The target is a phasin protein from the Rhizobium/Agrobacterium group.

Target sequence: MTEFQDIRIVELSEGESGAAEGPLTTMVLQLSADTPAAWSDAFNETWKGRASVMRRAATACGGTITSACMPYELQSQITEMNKIIAETNAFYRHSVEQAAARQDLELKHLKATLKYD

Starting nanobody (VHH), numbered sequentially along the chain: EVQLVESGGGVVQPGRSLRLSCAASGFKFGIYGLHWVRQAPGKGLEWIGNIKLNDETSYNPSLKSLVTISRDDSTNTLYLQMNSLRAEDTAIYYCARTRPVSGIKDYWGKGTLVTVSS

A model of the two together, with the target as the first chain:
Amino acid sequence: MTEFQDIRIVELSEGESGAAEGPLTTMVLQLSADTPAAWSDAFNETWKGRASVMRRAATACGGTITSACMPYELQSQITEMNKIIAETNAFYRHSVEQAAARQDLELKHLKATLKYD
Amino acid sequence: EVQLVESGGGVVQPGRSLRLSCAASGFKFGIYGLHWVRQAPGKGLEWIGNIKLNDETSYNPSLKSLVTISRDDSTNTLYLQMNSLRAEDTAIYYCARTRPVSGIKDYWGKGTLVTVSS
């Protein structure tokens, strides 16, 4: 329950990438694990909040990040994705650790109040 | 459009309790931090506390025994319960949202006035 492993980009998914979206190409990046919903939401909102730096939308969902972009843009997008992934990992890990710590404390308090006779 | 609308303010007598509400629209709480902040007449902003992902709460130590922050995700509403109100609690009370990760406050409500007067 408290064992979150940092998520990272593993590879470009050749099978899911390549479809045309007008002048753009759909690019699908495989992640190292399925993303928890809150992790994906945090990544997606952070990416949107940096739109002045990020030319293209990107969406994390399940085990992938998807973006439609020019192929020559992909390396620079991955660089920016990696920064936001690192921040999202730290954000999500903190939340999970805090929830676990609170639950442990609540169990300690419950145990102290129980009677067995 | 992201909006935060506070309500529940008004005139109350010292010693009474009051619950303020902040109705959110345009987003679901989820990953965002939600804060209560107040401003007494002629003074600066005073942070009251927050509630974040997984219901993690933090409070201004000087107010901790007097206030409780909660939220109802089904109604997308944030609450501030205030007890044993005093004249110095007279202020405009604001709710604010912070982005995940950065913690920057990006949206504020217009505030609700609470006047504690005998």
């Amino acid at each position: 329950m408290t064992e979150f492993q940092d998520i990272r980009i593993v590879e470009l998914s050749e099978g899911e990438s390549g479809a045309a979206e007008g002048p753009l190409t759909t690019m699908v990046l495989q992640l190292s694990a399925d993303t928890p919903a809150a992790w994906s939401d945090a990544f997606n909102e952070t990416w949107k909040g940096r739109a002045s730096v990020m030319r293209r939308a990107a969406t994390a969902c399940g085990g992938t990040i998807t973006s439609a972009c020019m192929p020559y843009e992909l390396q620079s997008q991955i660089t920016e994705m990696n920064k936001i992934i690192a921040e999202t990992n730290a954000f999500y890990r903190h939340s999970v650790e805090q929830a676990a710590a609170r639950q442990d404390l609540e169990l300690k308090h419950l145990k102290a109040t129980l009677k067995y006779d | 459009e992201v909006q935060l609308v506070e309500s529940g303010g008004g005139v109350v007598q010292p010693g009474r309790s009051l619950r303020l509400s902040c109705a959110a629209s345009g987003f679901k709480f989820g990953i965002y931090g939600l804060h209560w902040v107040r401003q007494a007449p002629g003074k600066g902003l005073e942070w009251i506390g927050n509630i974040k992902l997984n219901d993690e709460t933090s409070y201004n130590p000087s107010l901790k025994s007097l206030v409780t922050i909660s939220r109802d995700d089904s109604t997308n509403t944030l609450y501030l319960q205030m007890n044993s109100l005093r004249a110095e609690d007279t202020a405009i009370y604001y709710c604010a949202r912070t982005r995940p990760v950065s913690g920057i406050k990006d949206y504020w409500g217009k505030g609700t006035l609470v006047t504690v007067s005998s």

All structures and outcomes here are computed predictions, not measurements.

The first design makes N54L in CDR2 and scores far above the start. Binder Asn54 hydrogen-bonds to target Ser95 and rests on Ala99. Leucine gives up that bond but covers target Ser95, Val96 and Ala99, keeping a backbone hydrogen bond to Arg102. Binder Lys28 also meets target Asp41. A nonpolar side chain probably suits this largely nonpolar patch of helix. This design becomes the reference, the running best on which edits are made and judged.

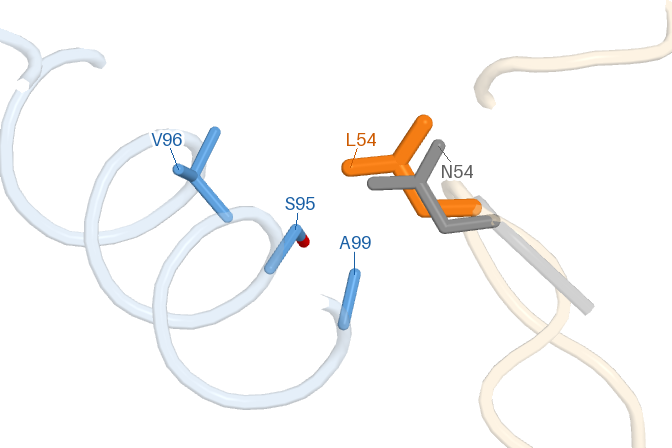
N54L beside target Ser95, Val96 and Ala99, with the old side chain gray, the new one orange and target residues blue. Each close-up shows one of several predicted models, with close polar atoms joined by dashes; a bond that most other predictions lack is treated as absent in the text.

D55E, P100S and V101W together score far below the reference. Before the edits, binder Asp55 grazes target Arg102, while in CDR3 Pro100 sits on target Ala42 and Phe91, and Val101 on target Glu87 and Phe91. The model cannot place the variant reliably. Disturbed packing around target Phe91 is plausible, but no single edit can be blamed.

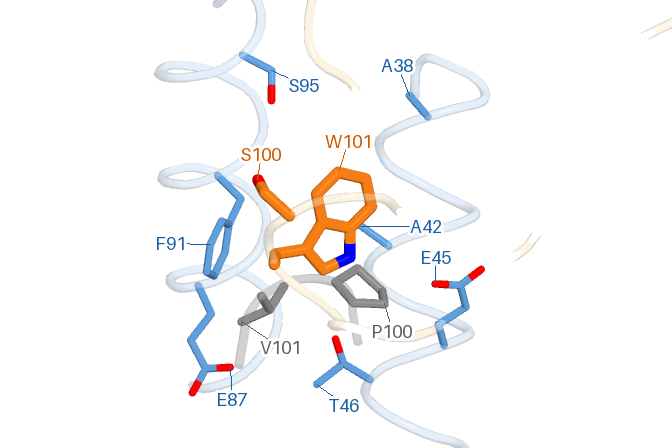
V101W and P100S near target Ala42, Glu87 and Phe91.

R99Y, in CDR3, is predicted to be deleterious. Binder Arg99 hydrogen-bonds to the backbone of target Glu45, whereas tyrosine only brushes Glu45 and Gly49. The rigid ring seems to offer little in exchange for the lost contact, and arginine stays.

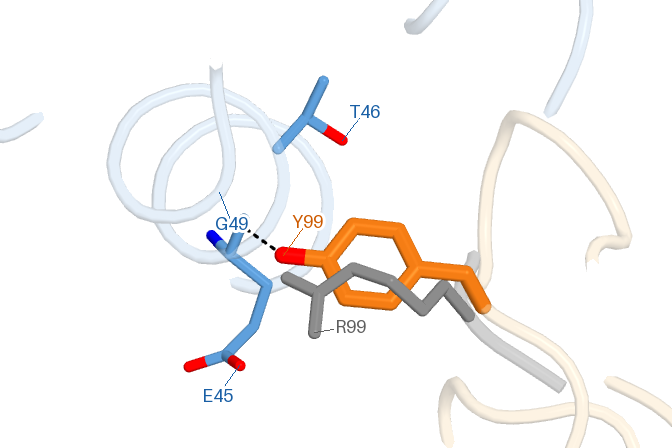
R99Y with target Glu45, Thr46 and Gly49.

With P100E, the design is much less likely to bind, by the model. Binder Pro100 lies against target Ala42 and Phe91, and the glutamate variant has no dependable pose. A charge is probably unwelcome on this nonpolar surface, and removing proline may also loosen CDR3.

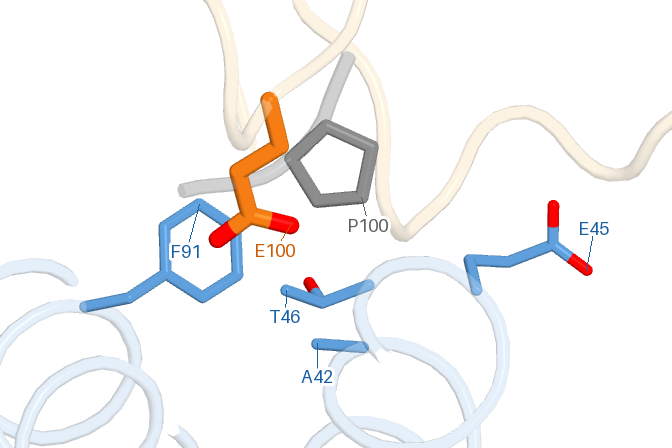
P100E laid onto the reference pose, near target Ala42 and Phe91.

The combination of I31R, L53E and P100Y scores far below the reference. Binder Ile31, in CDR1, contacts target Ala38, Asp41, Ala42 and Glu45, and binder Leu53, in CDR2, contacts target Ala38, Phe91 and Ser95. Both become charged, while binder Pro100 becomes a large ring. Any of these could upset the packing, and the modelled complex is too uncertain to show how.

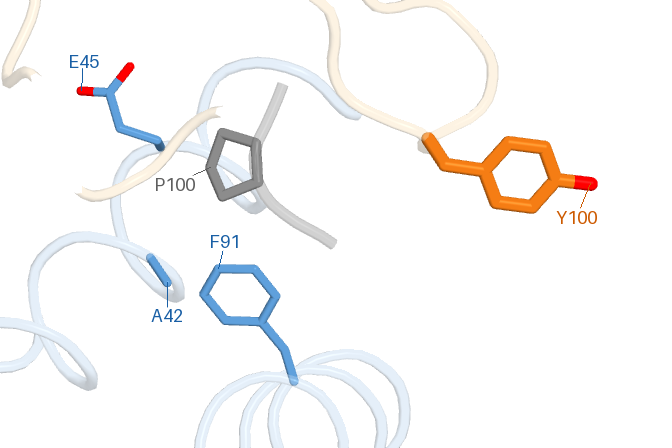
P100Y overlaid on the reference pose, with target Ala42, Glu45 and Phe91.

G30Y, in CDR1, is predicted to be beneficial. Binder Gly30 has no lasting contact, but tyrosine lies against target Ala38 and Asp41 and hydrogen-bonds to the latter. The added surface and polar bond appear to outweigh the loss of contact between binder Ile31 and target Glu45. The edit joins N54L in the reference.

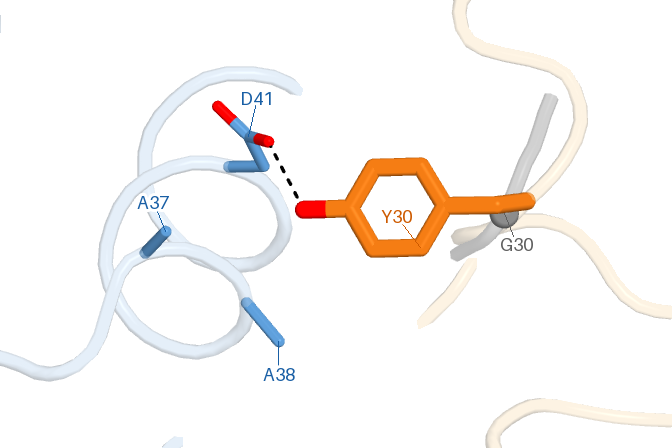
G30Y beside target Ala37, Ala38 and Asp41.

A design with Y32F, L34M and T98S scores above the reference. Binder Phe32, in CDR1, still leans on target Glu45 but lacks the tyrosine's hydrogen bond, and binder Arg99 gains a salt bridge to that glutamate. Removing the hydroxyl may free the carboxylate for arginine. Binder positions 34 and 98 make no stable target contact before or after, yet could shape the loops, so the credit belongs to the set. All three are carried forward.

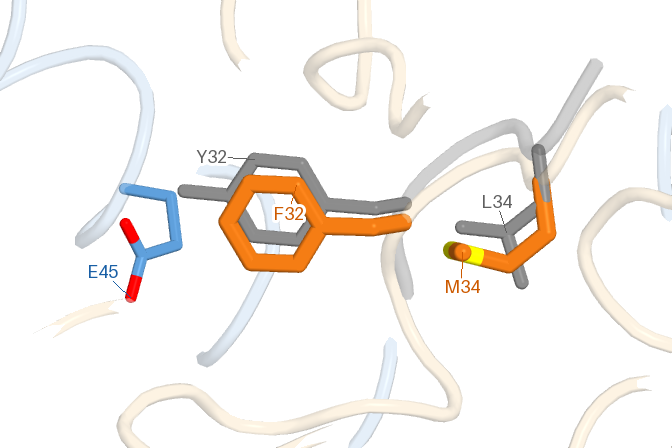
Y32F and L34M, with target Glu45.

Together, E56D, R99W and V101F are predicted to be strongly deleterious. Binder Asp56 keeps the glutamate's hydrogen bond to target His94 but packs less. Binder Trp99 rests on target Glu45 and Gly49 without arginine's polar bonds. Binder Phe101 spreads onto target Ala42, Thr46 and Thr88, while its neighbour Pro100 loses target Ala42. Two large rings may crowd CDR3, although their effects are not separated here.

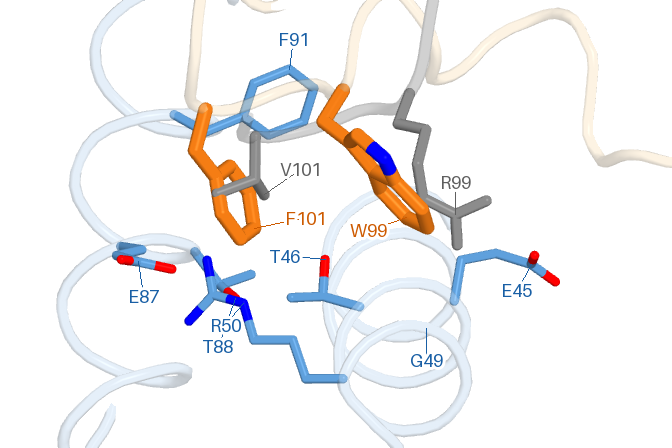
V101F and R99W among target Glu45, Gly49, Glu87 and Phe91.

K28Y, D55Q and R99Y make binding less likely, by the model. Binder Lys28 and Arg99 form salt bridges with target Asp41 and Glu45, respectively, and the tyrosines touch those acids without balancing their charge. Binder Gln55, like aspartate, only skims target Arg102. Trading charge pairs for rings may explain the decline, and the reference stands.

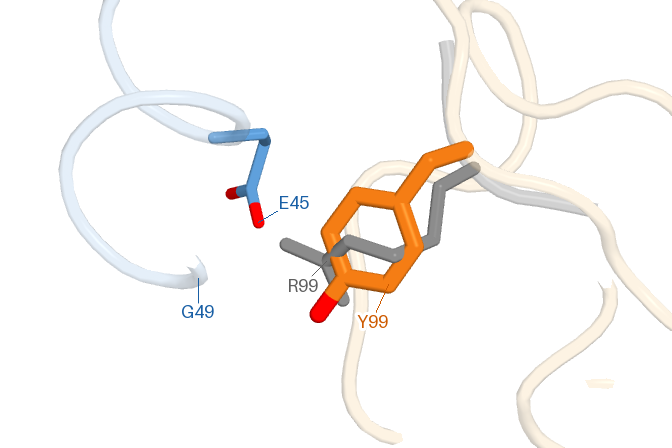
R99Y next to target Glu45 and Gly49.

L54Y scores about level with the reference. Tyrosine retains leucine's contacts with target Ser95, Val96, Ala99 and Arg102 and also reaches target Tyr92. The site apparently has room for a ring, but the extra contact brings no clear gain, so leucine stays.

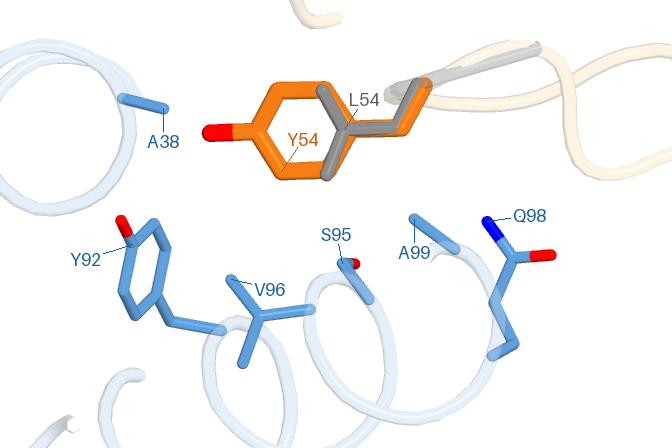
L54Y with target Tyr92, Ser95, Val96 and Ala99.

D55N, in CDR2, is predicted to be neutral and is not kept. Aspartate and asparagine both make only glancing contact with target Arg102, which suggests that the negative charge here contributes little.

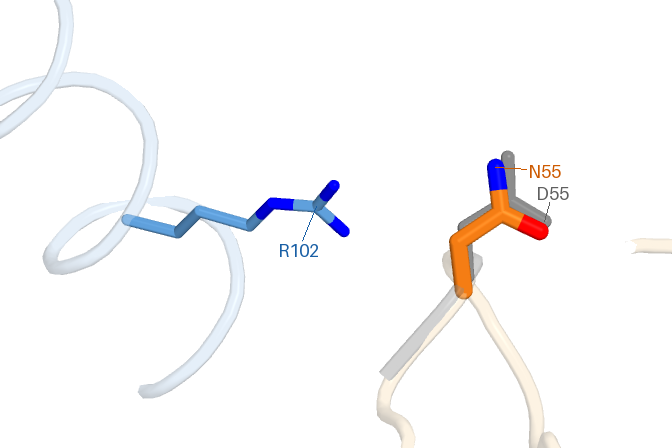
D55N beside target Arg102.

R99I leaves the design about as likely to bind, by the model. The salt bridge and backbone hydrogen bond to target Glu45 disappear, but isoleucine settles on target Thr46 and Gly49, and binder Val101 gains target Thr46 and Thr88. This packing seems to compensate, so the salt bridge looks replaceable. The reference retains Arg99.

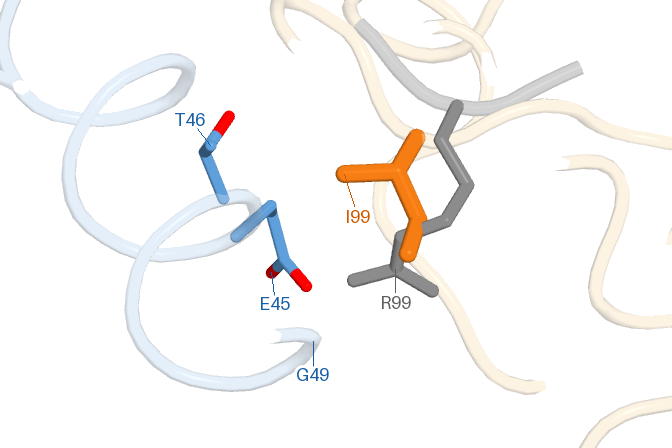
R99I near target Glu45, Thr46 and Gly49.

The predicted effect of V101I is neutral. Isoleucine keeps valine's contacts with target Glu87 and Phe91 and adds Thr88. A slightly larger branched side chain appears to fit without advantage, and valine remains.

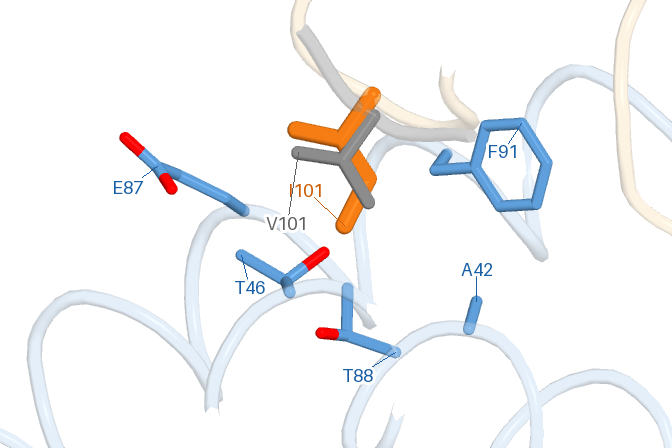
V101I with target Glu87, Thr88 and Phe91.

Y30I scores below the reference. Binder Tyr30 covers target Ala38 and Asp41 and hydrogen-bonds to the aspartate, while isoleucine, like the original glycine, holds no steady contact. Hydrophobicity alone seems insufficient here, with tyrosine's reach, its hydroxyl or both making the difference.

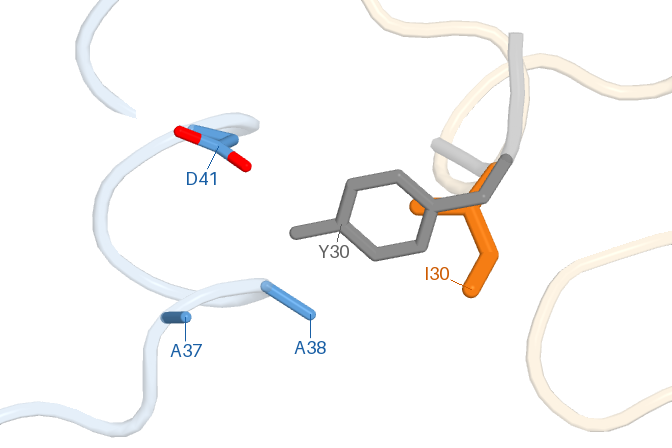
Y30I beside target Ala37, Ala38 and Asp41.

I31W is predicted to be strongly deleterious. Binder Ile31 fits against target Ala38, Asp41 and Ala42, and the tryptophan variant cannot be positioned with confidence. The small alanines probably let the helix approach so closely that an indole has no room.

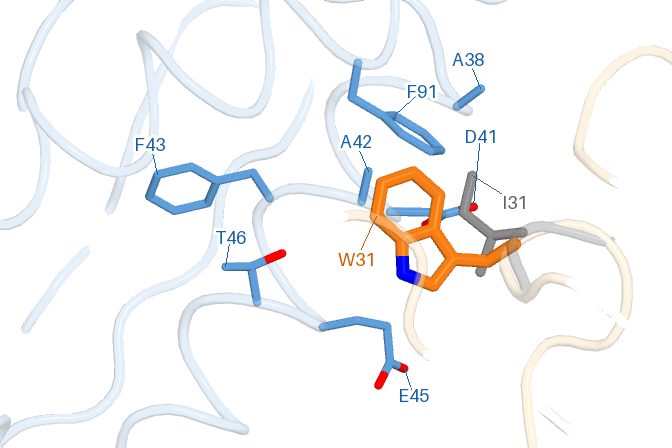
I31W laid onto the reference pose, among target Ala38, Asp41, Ala42 and Phe91.

By the model, L53V makes the design less likely to bind. Leucine spans target Ala38, Phe91 and Ser95, whereas valine reaches only Phe91. Binder Ile31 picks up a contact with target Phe91, apparently too little to make up for leucine's length.

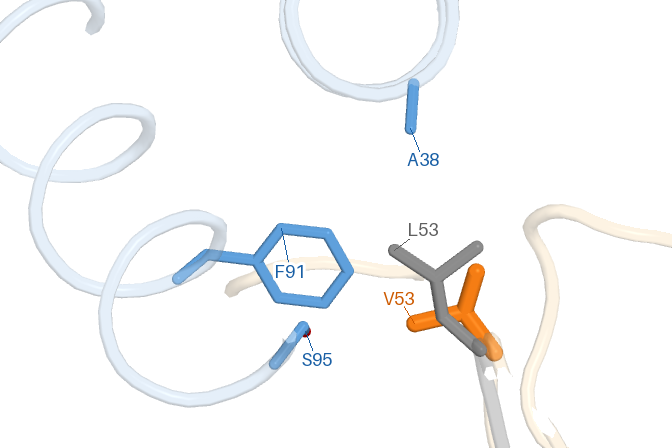
L53V with target Ala38, Phe91 and Ser95.

V101F on its own scores below the reference. The ring keeps target Glu87 and Phe91 and adds Thr46 and Thr88, while target Glu45 gains contact with binder Ile31 and loses its salt bridge to binder Arg99. Because R99I loses that bridge at no evident cost, the likelier cause is a wider disturbance of CDR3 by the bulky ring.

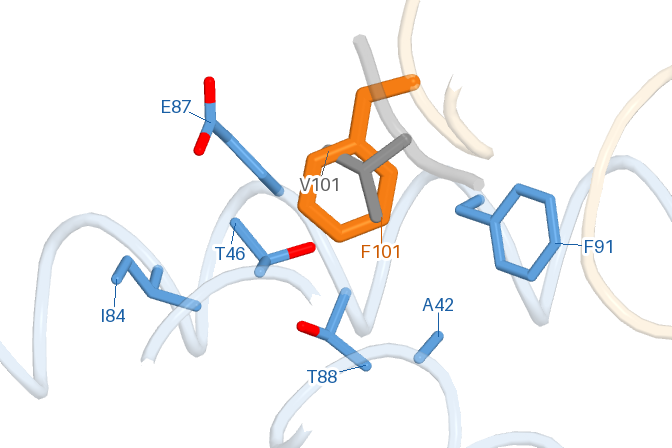
V101F among target Thr46, Glu87, Thr88 and Phe91.

Combining L54Y, D55E and E56H is predicted to be neutral. Binder Tyr54 adds target Tyr92 but loses the backbone hydrogen bond to target Arg102, with which binder Glu55 now makes both a backbone hydrogen bond and a salt bridge. Binder His56 stays on target Gln98 but loses target His94. Gains and losses may cancel, and none of the edits is kept.

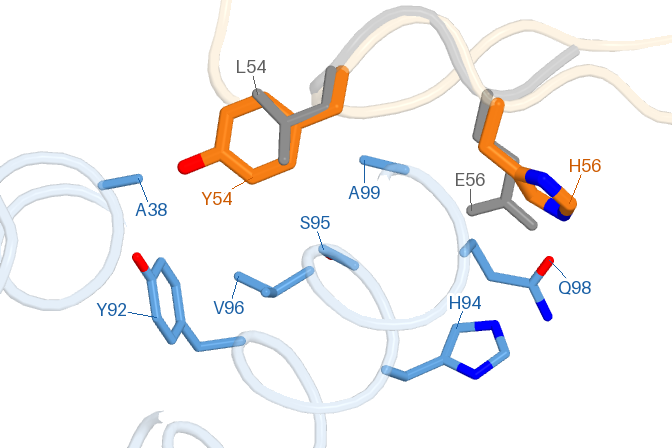
L54Y and E56H along target Tyr92, His94, Ser95 and Gln98.

A design carrying I31Y, E56D and V101Q scores far below the reference. The original side chains meet the target around Ala38, His94 and Phe91, respectively, and no trustworthy pose shows what replaces those contacts. Crowding at binder position 31 would agree with I31W, though a polar glutamine beside target Phe91 could also contribute.

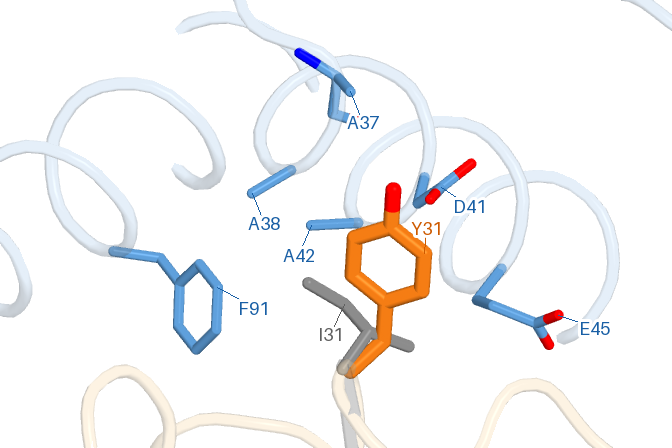
I31Y overlaid on the reference pose, near target Ala38, Asp41 and Ala42.

The best design overall carries G30Y, Y32F, L34M, N54L and T98S. It scores far above the start, and its interface is predicted with confidence.

Final sequence: EVQLVESGGGVVQPGRSLRLSCAASGFKFYIFGMHWVRQAPGKGLEWIGNIKLLDETSYNPSLKSLVTISRDDSTNTLYLQMNSLRAEDTAIYYCARSRPVSGIKDYWGKGTLVTVSS

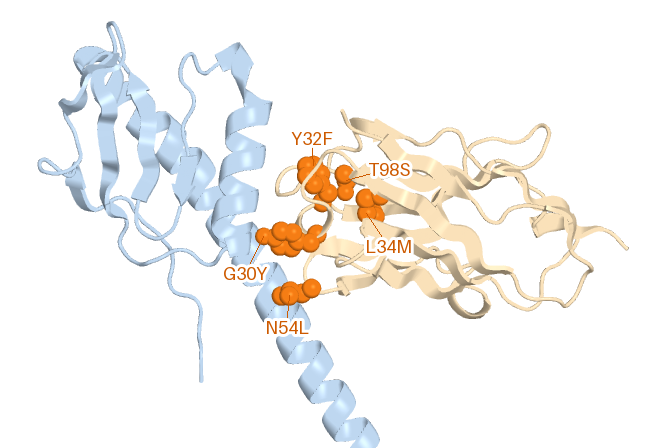
The whole final complex, with the target pale blue, the binder pale orange and side chains that differ from the start as orange spheres.

The predictions favor a binder that lays closely fitted nonpolar side chains over target Ala38, Ala42 and Phe91. Binder Ile31, Leu53 and Pro100 serve here, with valine or isoleucine at 101. Binder position 54 does best with leucine or tyrosine against target Ser95, Val96 and Ala99.

Along the acidic edge, the model favors binder Tyr30 at target Asp41, where binder Lys28 also forms a salt bridge. Binder Phe32 sits on target Glu45, though it is supported only together with Met34 and Ser98. Binder position 99 accepts either arginine's polar bonds or isoleucine's packing, and position 55 appears tolerant.

The edits to avoid, by these predictions, are large rings at binder positions 31, 99 and 101, shortening Leu53, swapping Tyr30 for a residue that cannot reach the target, and putting an acid in place of Pro100. Touching more of the target does not by itself improve predicted binding; each side chain has to fit the space available.